# A nanobody against a Flavobacterium DUF3347 domain-containing protein

The target is a DUF3347 domain-containing protein from Flavobacterium.

Target sequence: MKKLLFVFVLSLFCLNAKSQDILDVLTKEVCSCVNEKKEALKSSAAEQMQMQLGLCIVSSYSNHEKEVTAKYGDIMETEGAMEKLGSDVGMKMVGICPDLLMMFADMDAAEAEAEESPVLTMEGKIVEIKSEQFLTVIVKDNSGRNHTLLLLTFFEDSNLLIENKLKKNDKVSVQYWEQEFYDPKAKDFRYYKGIQGIKKI

Starting nanobody, numbered sequentially: QVQLQESGGGLVQAGGSLRLSCAVSGISSSELQFYWYRQAPGKQRELVAIIVGGYGTLYADSAKGRFTISRDNTKNTVYLQMDNLKPEDTAVYYCNARKGFSKYWGQGTQVTVSS

Co-folded model of the target and the binder:
């Protein structure tokens, strides 16, 4: 009797605490999740920080799946639900963790400046195409040096890679950008090349 | 397609005021979060102010007490009121808007503050 009453009182206390908006709860959890990582990510690219924010949102969602589904629908199956959730969390951050929001804003400005970097071109032969987390193309240039290039963004001819229309020993001209990103596996900044265009020559 | 166009920049004497505008087309401004940035010659682009819906604003330390971000959704426009301008406020000012993961930039407007 006393233990059942204690459990019933705890359940009522939790139900009374549900006066909080689920979005406030999610945003507080996301702010805590990102804050634990912020020192490691301050010098990271904005893309890396955006990925970590997304992971924090998914983690918080999994703790509150019923309530989030009631508000947003199934975020894995409902078109636009994940974007809506992420946008709503971002809006709430203004009041809950403003310093983290400002940190994201500064990183996005740095990204915009970096996107003004020159587009480079190389010619060579495809040595290898790997499909891991990203599609990776290894190209040997005319001097015999190997370059590792990543398919990270859409461009008009990206279907040559996505649809497997290129193969080992094909001669190609590749347009690419170069940028340093923090690599958590290497615990260091690593130099990466992203494909912006490719054609068979 | 979403476009942002800044206006209202120009030459002003120290202690003066300017009001920048960011006109939005292709989407309702009520769906967006808005940021003002600035970039002085030879410096990195820096955040000035943020407005998120009708719920809140944030300011960089350099802007607090002097600059005010606001929005008028009936005009699809965001403003930056800049008061007590100093020569160090000389920069190109950029409007930035966001919807979820989508980001949109304006072309910038020059502000020059003479001593």
């Amino acid at each position: 009797m006393k233990k059942l009453l204690f459990v019933f009182v705890l359940s009522l206390f939790c139900l009374n605490a549900k006066s909080q908006d689920i979005l406030d709860v999610l945003t507080k959890e996301v702010c805590s999740c990102v804050n634990e990582k912020k020192e490691a990510l301050k010098s990271s690219a904005a893309e890396q920080m955006q990925m970590q924010l997304g992971l924090c949102i998914v983690s918080s969602y999994s703790n509150h799946e019923k309530e989030v589904t009631a508000k947003y629908g199934d975020i894995m199956e409902t078109e636009g639900a994940m974007e809506k959730l992420g946008s709503d969390v971002g809006m709430k951050m203004v009041g809950i963790c403003p310093d983290l929001l400002m940190m994201f804003a500064d990183m996005d400005a740095a990204e915009a400046e970096a996107e003004e970097s020159p587009v480079l071109t190389m010619e060579g032969k495809i040595v290898e195409i790997k499909s891991e987390q990203f599609l990776t193309v290894i190209v040997k240039d005319n001097s015999g040096r190997n370059h590792t290039l990543l398919l990270l963004t859409f461009f008009e001819d990206s279907n040559l890679l996505i649809e497997n229309k290129l193969k080992k020993n094909d001669k190609v001209s590749v347009q690419y950008w170069e940028q340093e990103f923090y690599d958590p596996k290497a615990k260091d900044f690593r130099y990466y090349k992203g494909i912006q265009g490719i054609k068979k020559i | 397609q979403v476009q942002l166009q800044e206006s209202g920049g120009g030459l002003v004497q120290a202690g003066g005021s300017l009001r920048l505008s960011c006109a939005v087309s292709g989407i309702s401004s009520s769906e967006l979060q808005f940021y003002w940035y600035r970039q002085a010659p030879g410096k990195q682009r820096e955040l000035v102010a943020i407005i998120v819906g009708g719920y809140g604003t944030l300011y960089a330390d350099s802007a607090k007490g002097r600059f005010t971000i606001s929005r008028d959704n009936t005009k699809n426009t965001v403003y930056l009121q800049m008061d007590n301008l100093k020569p160090e406020d000389t920069a190109v000012y950029y409007c930035n808007a966001r919807k979820g993961f989508s980001k949109y930039w304006g072309q910038g407007t020059q502000v020059t503050v003479s001593s």

None of these binders has been made or assayed; all structures and binding effects are predictions.

## Contacts from CDR2 and CDR3

The starting nanobody serves as the template. The first candidate, V52P+F101L, replaces Val52 in CDR2, which rests on the target's Met91 and Val94, and Phe101 in CDR3, which lies against the target's Gln50. The pair is predicted to be very harmful to binding. No reliable pose emerges; proline may distort CDR2, but either mutation could be responsible.

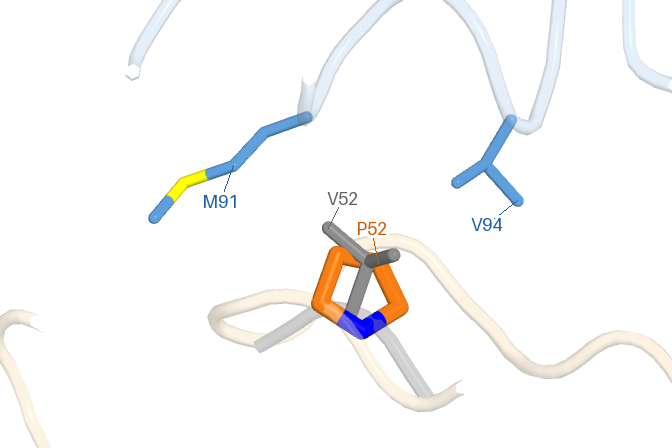
V52P near target Met91 and Val94, with the old side chain gray, the new one orange and target residues blue. In every panel, a dashed line is a polar contact in that particular model; only those that persist from model to model count as bonds in the text.

G56L+F101S changes Phe101 together with CDR2's Gly56, which grazes target Val94. In the model, this sharply reduces binding. The binder has no dependable placement, so the effects of adding bulk and removing a ring cannot be separated.

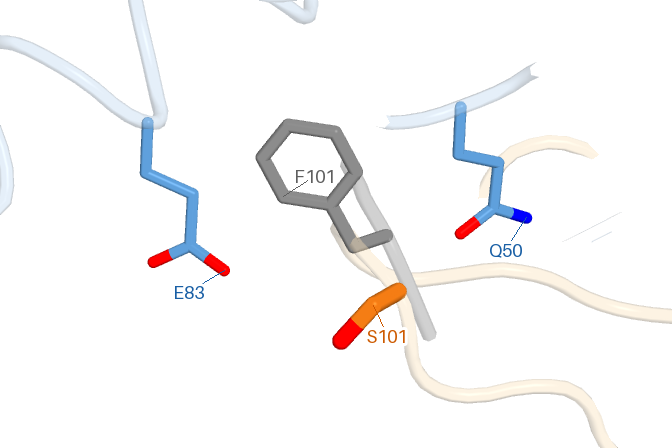
F101S beside target Gln50 and Glu83.

L58V+R98F alters Leu58 in CDR2, which covers target Val94 and Pro98, and Arg98 in CDR3, which forms a salt bridge with target Asp108. The predicted complex seems far more loosely bound. Its geometry is uncertain, but phenylalanine cannot form that bridge, and valine has less reach than leucine.

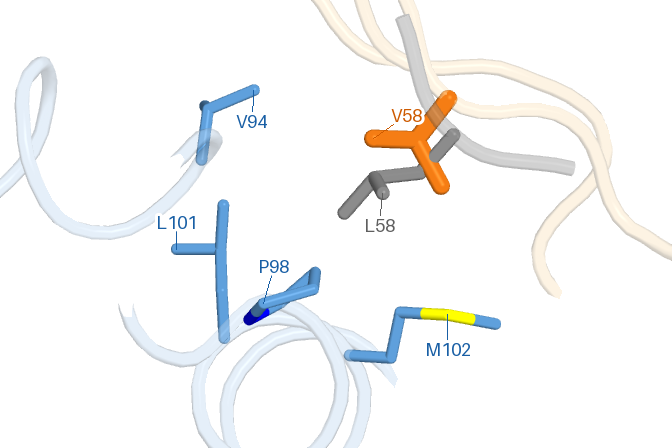
L58V with target Val94, Pro98, Leu101 and Met102.

G56N changes only the glycine bordering target Val94. With it installed, the nanobody is expected to be an inferior binder. Asn56 still just brushes Val94, so the contacts offer no explanation; the loop may need glycine's backbone freedom.

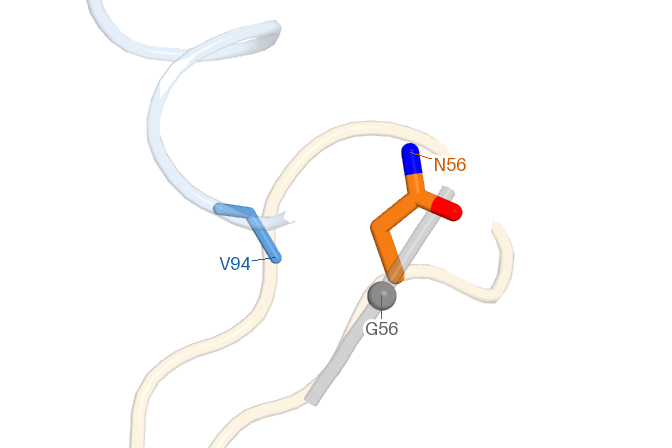
G56N next to target Val94.

I50W+G100S replaces CDR2's Ile50, seated on target Leu101, and CDR3's Gly100, which skims target Glu83 and Ser87. Predicted affinity is much lower than the template's. No trustworthy pose results, possibly because tryptophan is too large for this site.

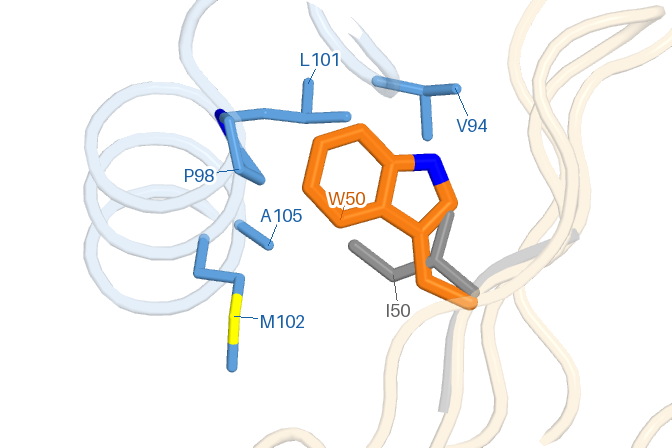
I50W, overlaid on the template's pose, with target Val94, Pro98, Leu101, Met102 and Ala105.

F101R alone exchanges the ring lying against target Gln50. The mutation is computed to harm binding. The pose is again unresolved, though the loss suggests that a ring suits this position better than a flexible, charged chain.

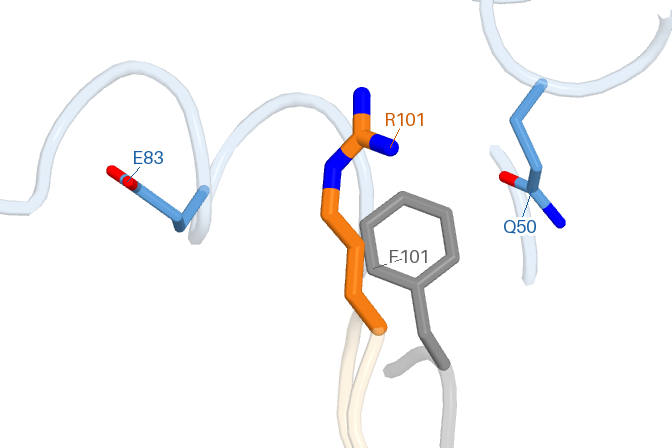
F101R beside target Gln50 and Glu83.

G100S+K103H changes the lightly engaged Gly100 and its CDR3 neighbor Lys103, which forms salt bridges with target Asp108 and Glu111. The predicted effect is a steep drop in binding. No clear pose is available, but histidine, shorter and mostly neutral, is probably a poor partner for those acids.

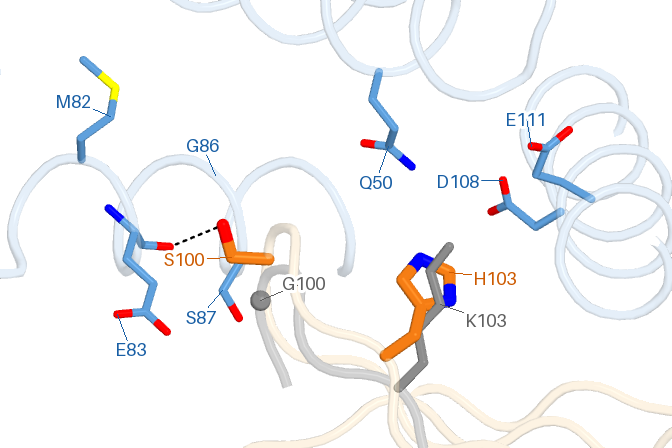
G100S+K103H with target Gln50, Met82, Glu83, Gly86, Ser87, Asp108 and Glu111.

L58A+F101Q replaces the leucine over target Val94 and Pro98 and the ring on target Gln50. The modelled complex seems much less tightly bound. The binder cannot be placed with confidence; losing nonpolar surface in both loops is a plausible cause.

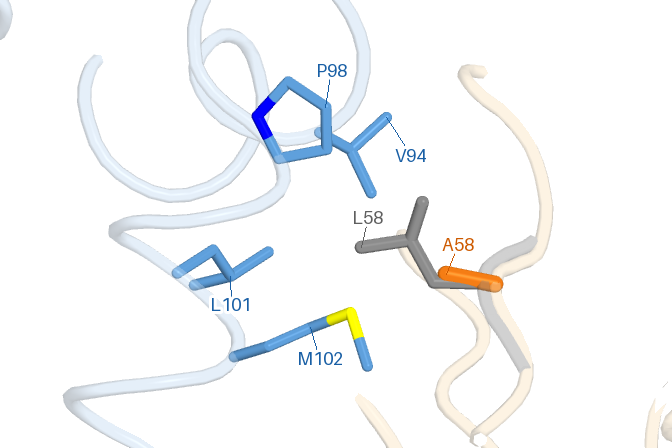
L58A, overlaid on the template's pose, with target Val94, Pro98, Leu101 and Met102.

I50L swaps the isoleucine on target Leu101 for its isomer. The candidate is predicted to be a poorer binder. Leu50 keeps the contact, so the difference may lie in side-chain shape.

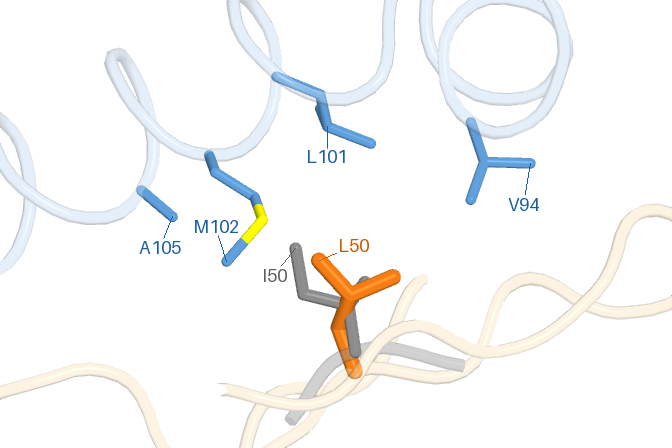
I50L among target Val94, Leu101, Met102 and Ala105.

## The surface around target Ser87 and Met91

E31D+G100F changes CDR1's Glu31, which has no lasting target contact, and Gly100, at the edge of target Glu83 and Ser87. Predicted affinity is higher, and this candidate becomes the template. Phe100 lies against target Leu53, Ile57, Gly86 and Ser87, while Asp31 grazes Ser87 and Met91. The binder's Gln33 trades its contact with Met91 for a hydrogen bond to the target's Gly90 backbone. Covering a largely nonpolar patch with a ring is a likely benefit, although neither mutation is tried alone.

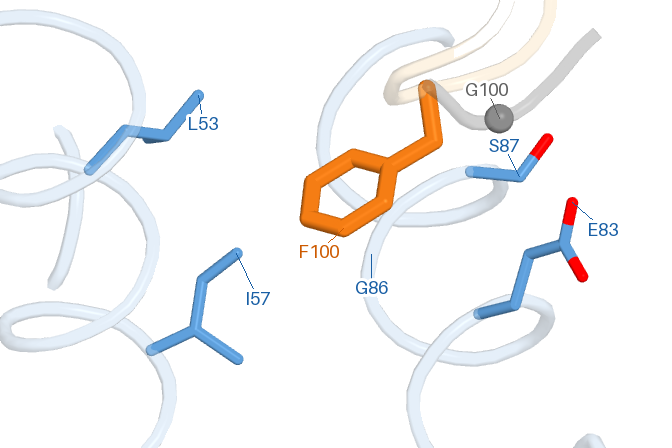
G100F with target Leu53, Ile57, Glu83, Gly86 and Ser87.

Q33W+L58D replaces that hydrogen-bonding glutamine and Leu58, now resting on target Val94, Pro98 and Met102. The combination is predicted to be detrimental to binding. Trp33 reaches target Gly90, Leu101 and Phe104, but Asp58 holds no steady contact, and the binder's Ile50 leaves Leu101. A charge beside this nonpolar surface may cost more than the tryptophan adds.

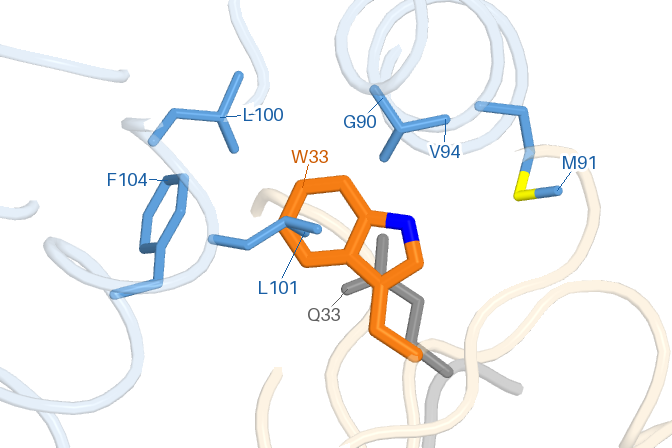
Q33W with target Gly90, Met91, Val94, Leu100, Leu101 and Phe104.

Q33L+G56I changes the glutamine bonded to target Gly90 and the glycine near target Val94. Together they reduce computed binding. Leu33 meets target Gly90, Met91 and Leu101, and Ile56 meets Val94, but the binder's Tyr55 loses target Met91 and Lys92. Replacing Gly56 may displace the neighboring tyrosine.

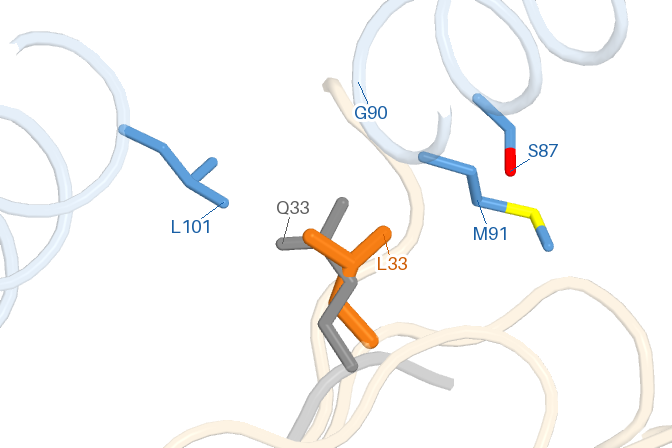
Q33L with target Ser87, Gly90, Met91 and Leu101.

V52T+G53D alters Val52, on target Met91 and Val94, and CDR2's Gly53, which has no persistent contact. The predicted complex seems more tightly bound, and both mutations join the template. Thr52, shaped much like valine, keeps both contacts, and Asp53 brushes Met91. Elsewhere, Asp31 gains a salt bridge with target Lys84, Gln33 regains Met91, and Tyr55 reaches target Leu23. The benefit may therefore come from how the loops settle.

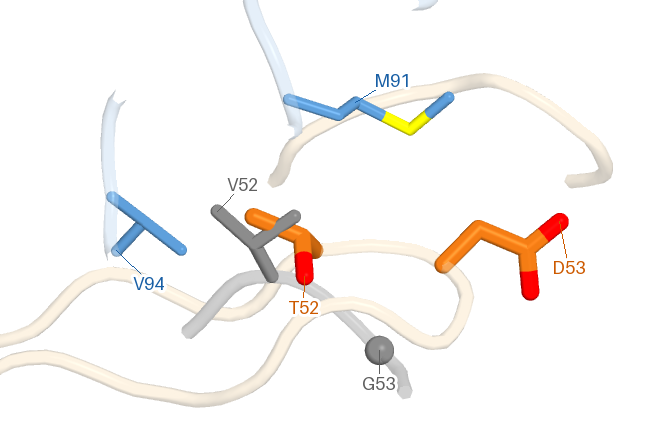
V52T+G53D beside target Met91 and Val94.

Q33M replaces the glutamine that bonds to target Gly90 and leans on Met91. With it installed, the nanobody is expected to be a superior binder, and it becomes the template. Met33 gives up the hydrogen bond but fits against target Gly90, Met91 and Leu101, probably because a flexible, nonpolar chain suits this surface. CDR3 also adjusts: Arg98 and the Phe100 backbone now hydrogen-bond to target Gln50, which Phe101 leaves.

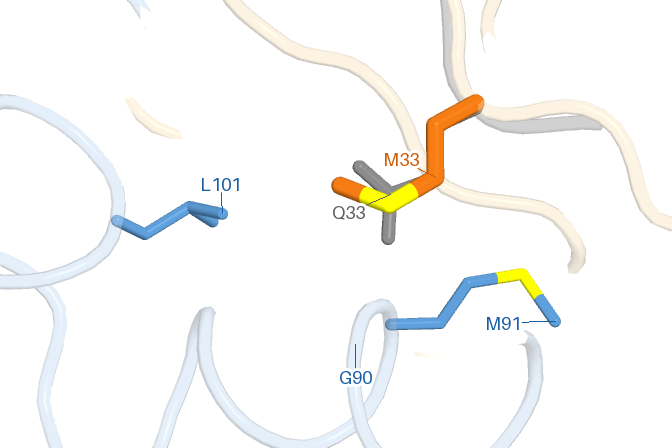
Q33M with target Gly90, Met91 and Leu101.

## Aromatic and charged contacts of the loops

Y55M+F100N removes two rings: Tyr55, on target Leu23, Met91 and Lys92, and Phe100, on target Leu53, Ile57 and Gly86. Predicted affinity falls far below the template's. Met55 finds no stable contact, Asn100 lies against target Glu83 instead, and Asp31 loses its salt bridge. Uncovering both patches probably accounts for the drop.

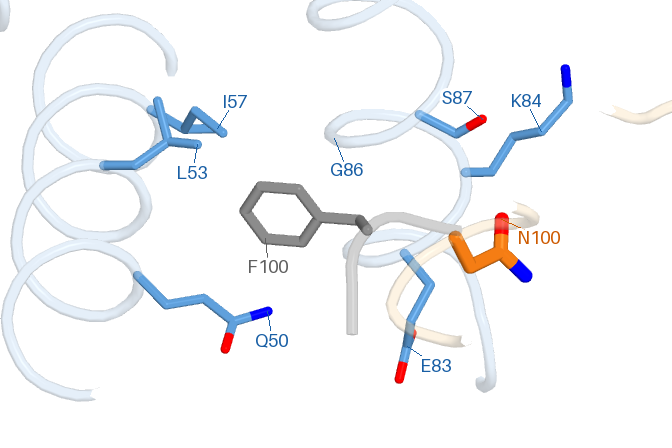
F100N with target Gln50, Leu53, Ile57, Glu83, Lys84, Gly86 and Ser87.

G56A+R98K changes the glycine near target Val94 and the arginine linking target Gln50 and Asp108. The pair is computed to be very damaging to binding. Lys98 keeps the salt bridge but lacks the bond to Gln50, while Ala56 only grazes Val94 and Tyr55 loses target Leu23 and Met91. Both the missing guanidinium group and a less flexible CDR2 could contribute.

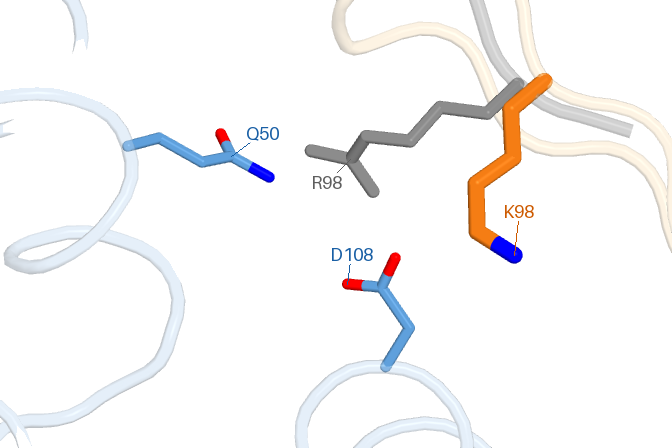
R98K with target Gln50 and Asp108.

I50V+L58Y replaces Ile50, on target Leu101, and Leu58, on target Pro98 and Met102. The modelled effect is weaker binding. Val50 keeps its contact and Tyr58 touches all three residues, but Met33 loses Leu101 and Arg98 loses Gln50. The larger ring may disturb the surrounding fit.

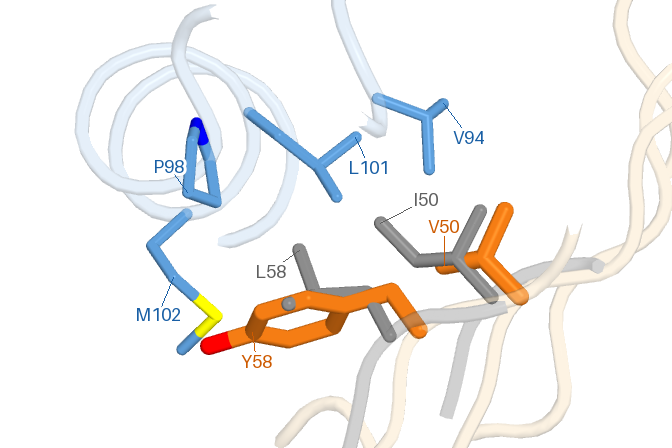
I50V+L58Y with target Val94, Pro98, Leu101 and Met102.

## The whole interface

The best design carries E31D+Q33M+V52T+G53D+G100F. It is predicted to bind far better than the starting nanobody, with a confidently modelled interface.

Its sequence: QVQLQESGGGLVQAGGSLRLSCAVSGISSSDLMFYWYRQAPGKQRELVAIITDGYGTLYADSAKGRFTISRDNTKNTVYLQMDNLKPEDTAVYYCNARKFFSKYWGQGTQVTVSS

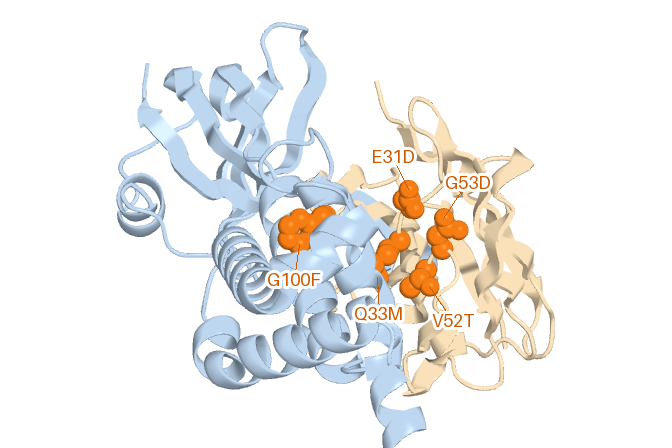
The whole complex, with the target pale blue, the binder pale orange and the mutated side chains as orange spheres.

The predictions favor nonpolar cover for the target's helical face: flexible Met33 on Gly90, Met91 and Leu101, Ile50 on Leu101, and Leu58 on Pro98 and Met102. Compact Thr52 fits against target Met91 and Val94, with Asp53 beside it. Aromatic rings are favored at binder position 100, over target Leu53 and Ile57, at 55, over Leu23, Met91 and Lys92, and at 101, beside Glu83.

Charged target residues meet opposite charges: Arg98 and Lys103 pair with target Asp108, Lys103 also with Glu111, and Asp31 with Lys84, despite the nearby like charge of Asp88. The framework's Tyr35, Tyr37, Gln39, Arg45, Leu47 and Trp105 line the target between Met102 and Glu116, though no candidate probes them.

The clearest changes to avoid are G56N, I50L and F101R, each of which lowers predicted binding alone. Every other replacement at those positions, or at Tyr55, Leu58, Arg98 and Lys103, also fares worse, but only in paired mutations, so the case for keeping the latter four is less direct.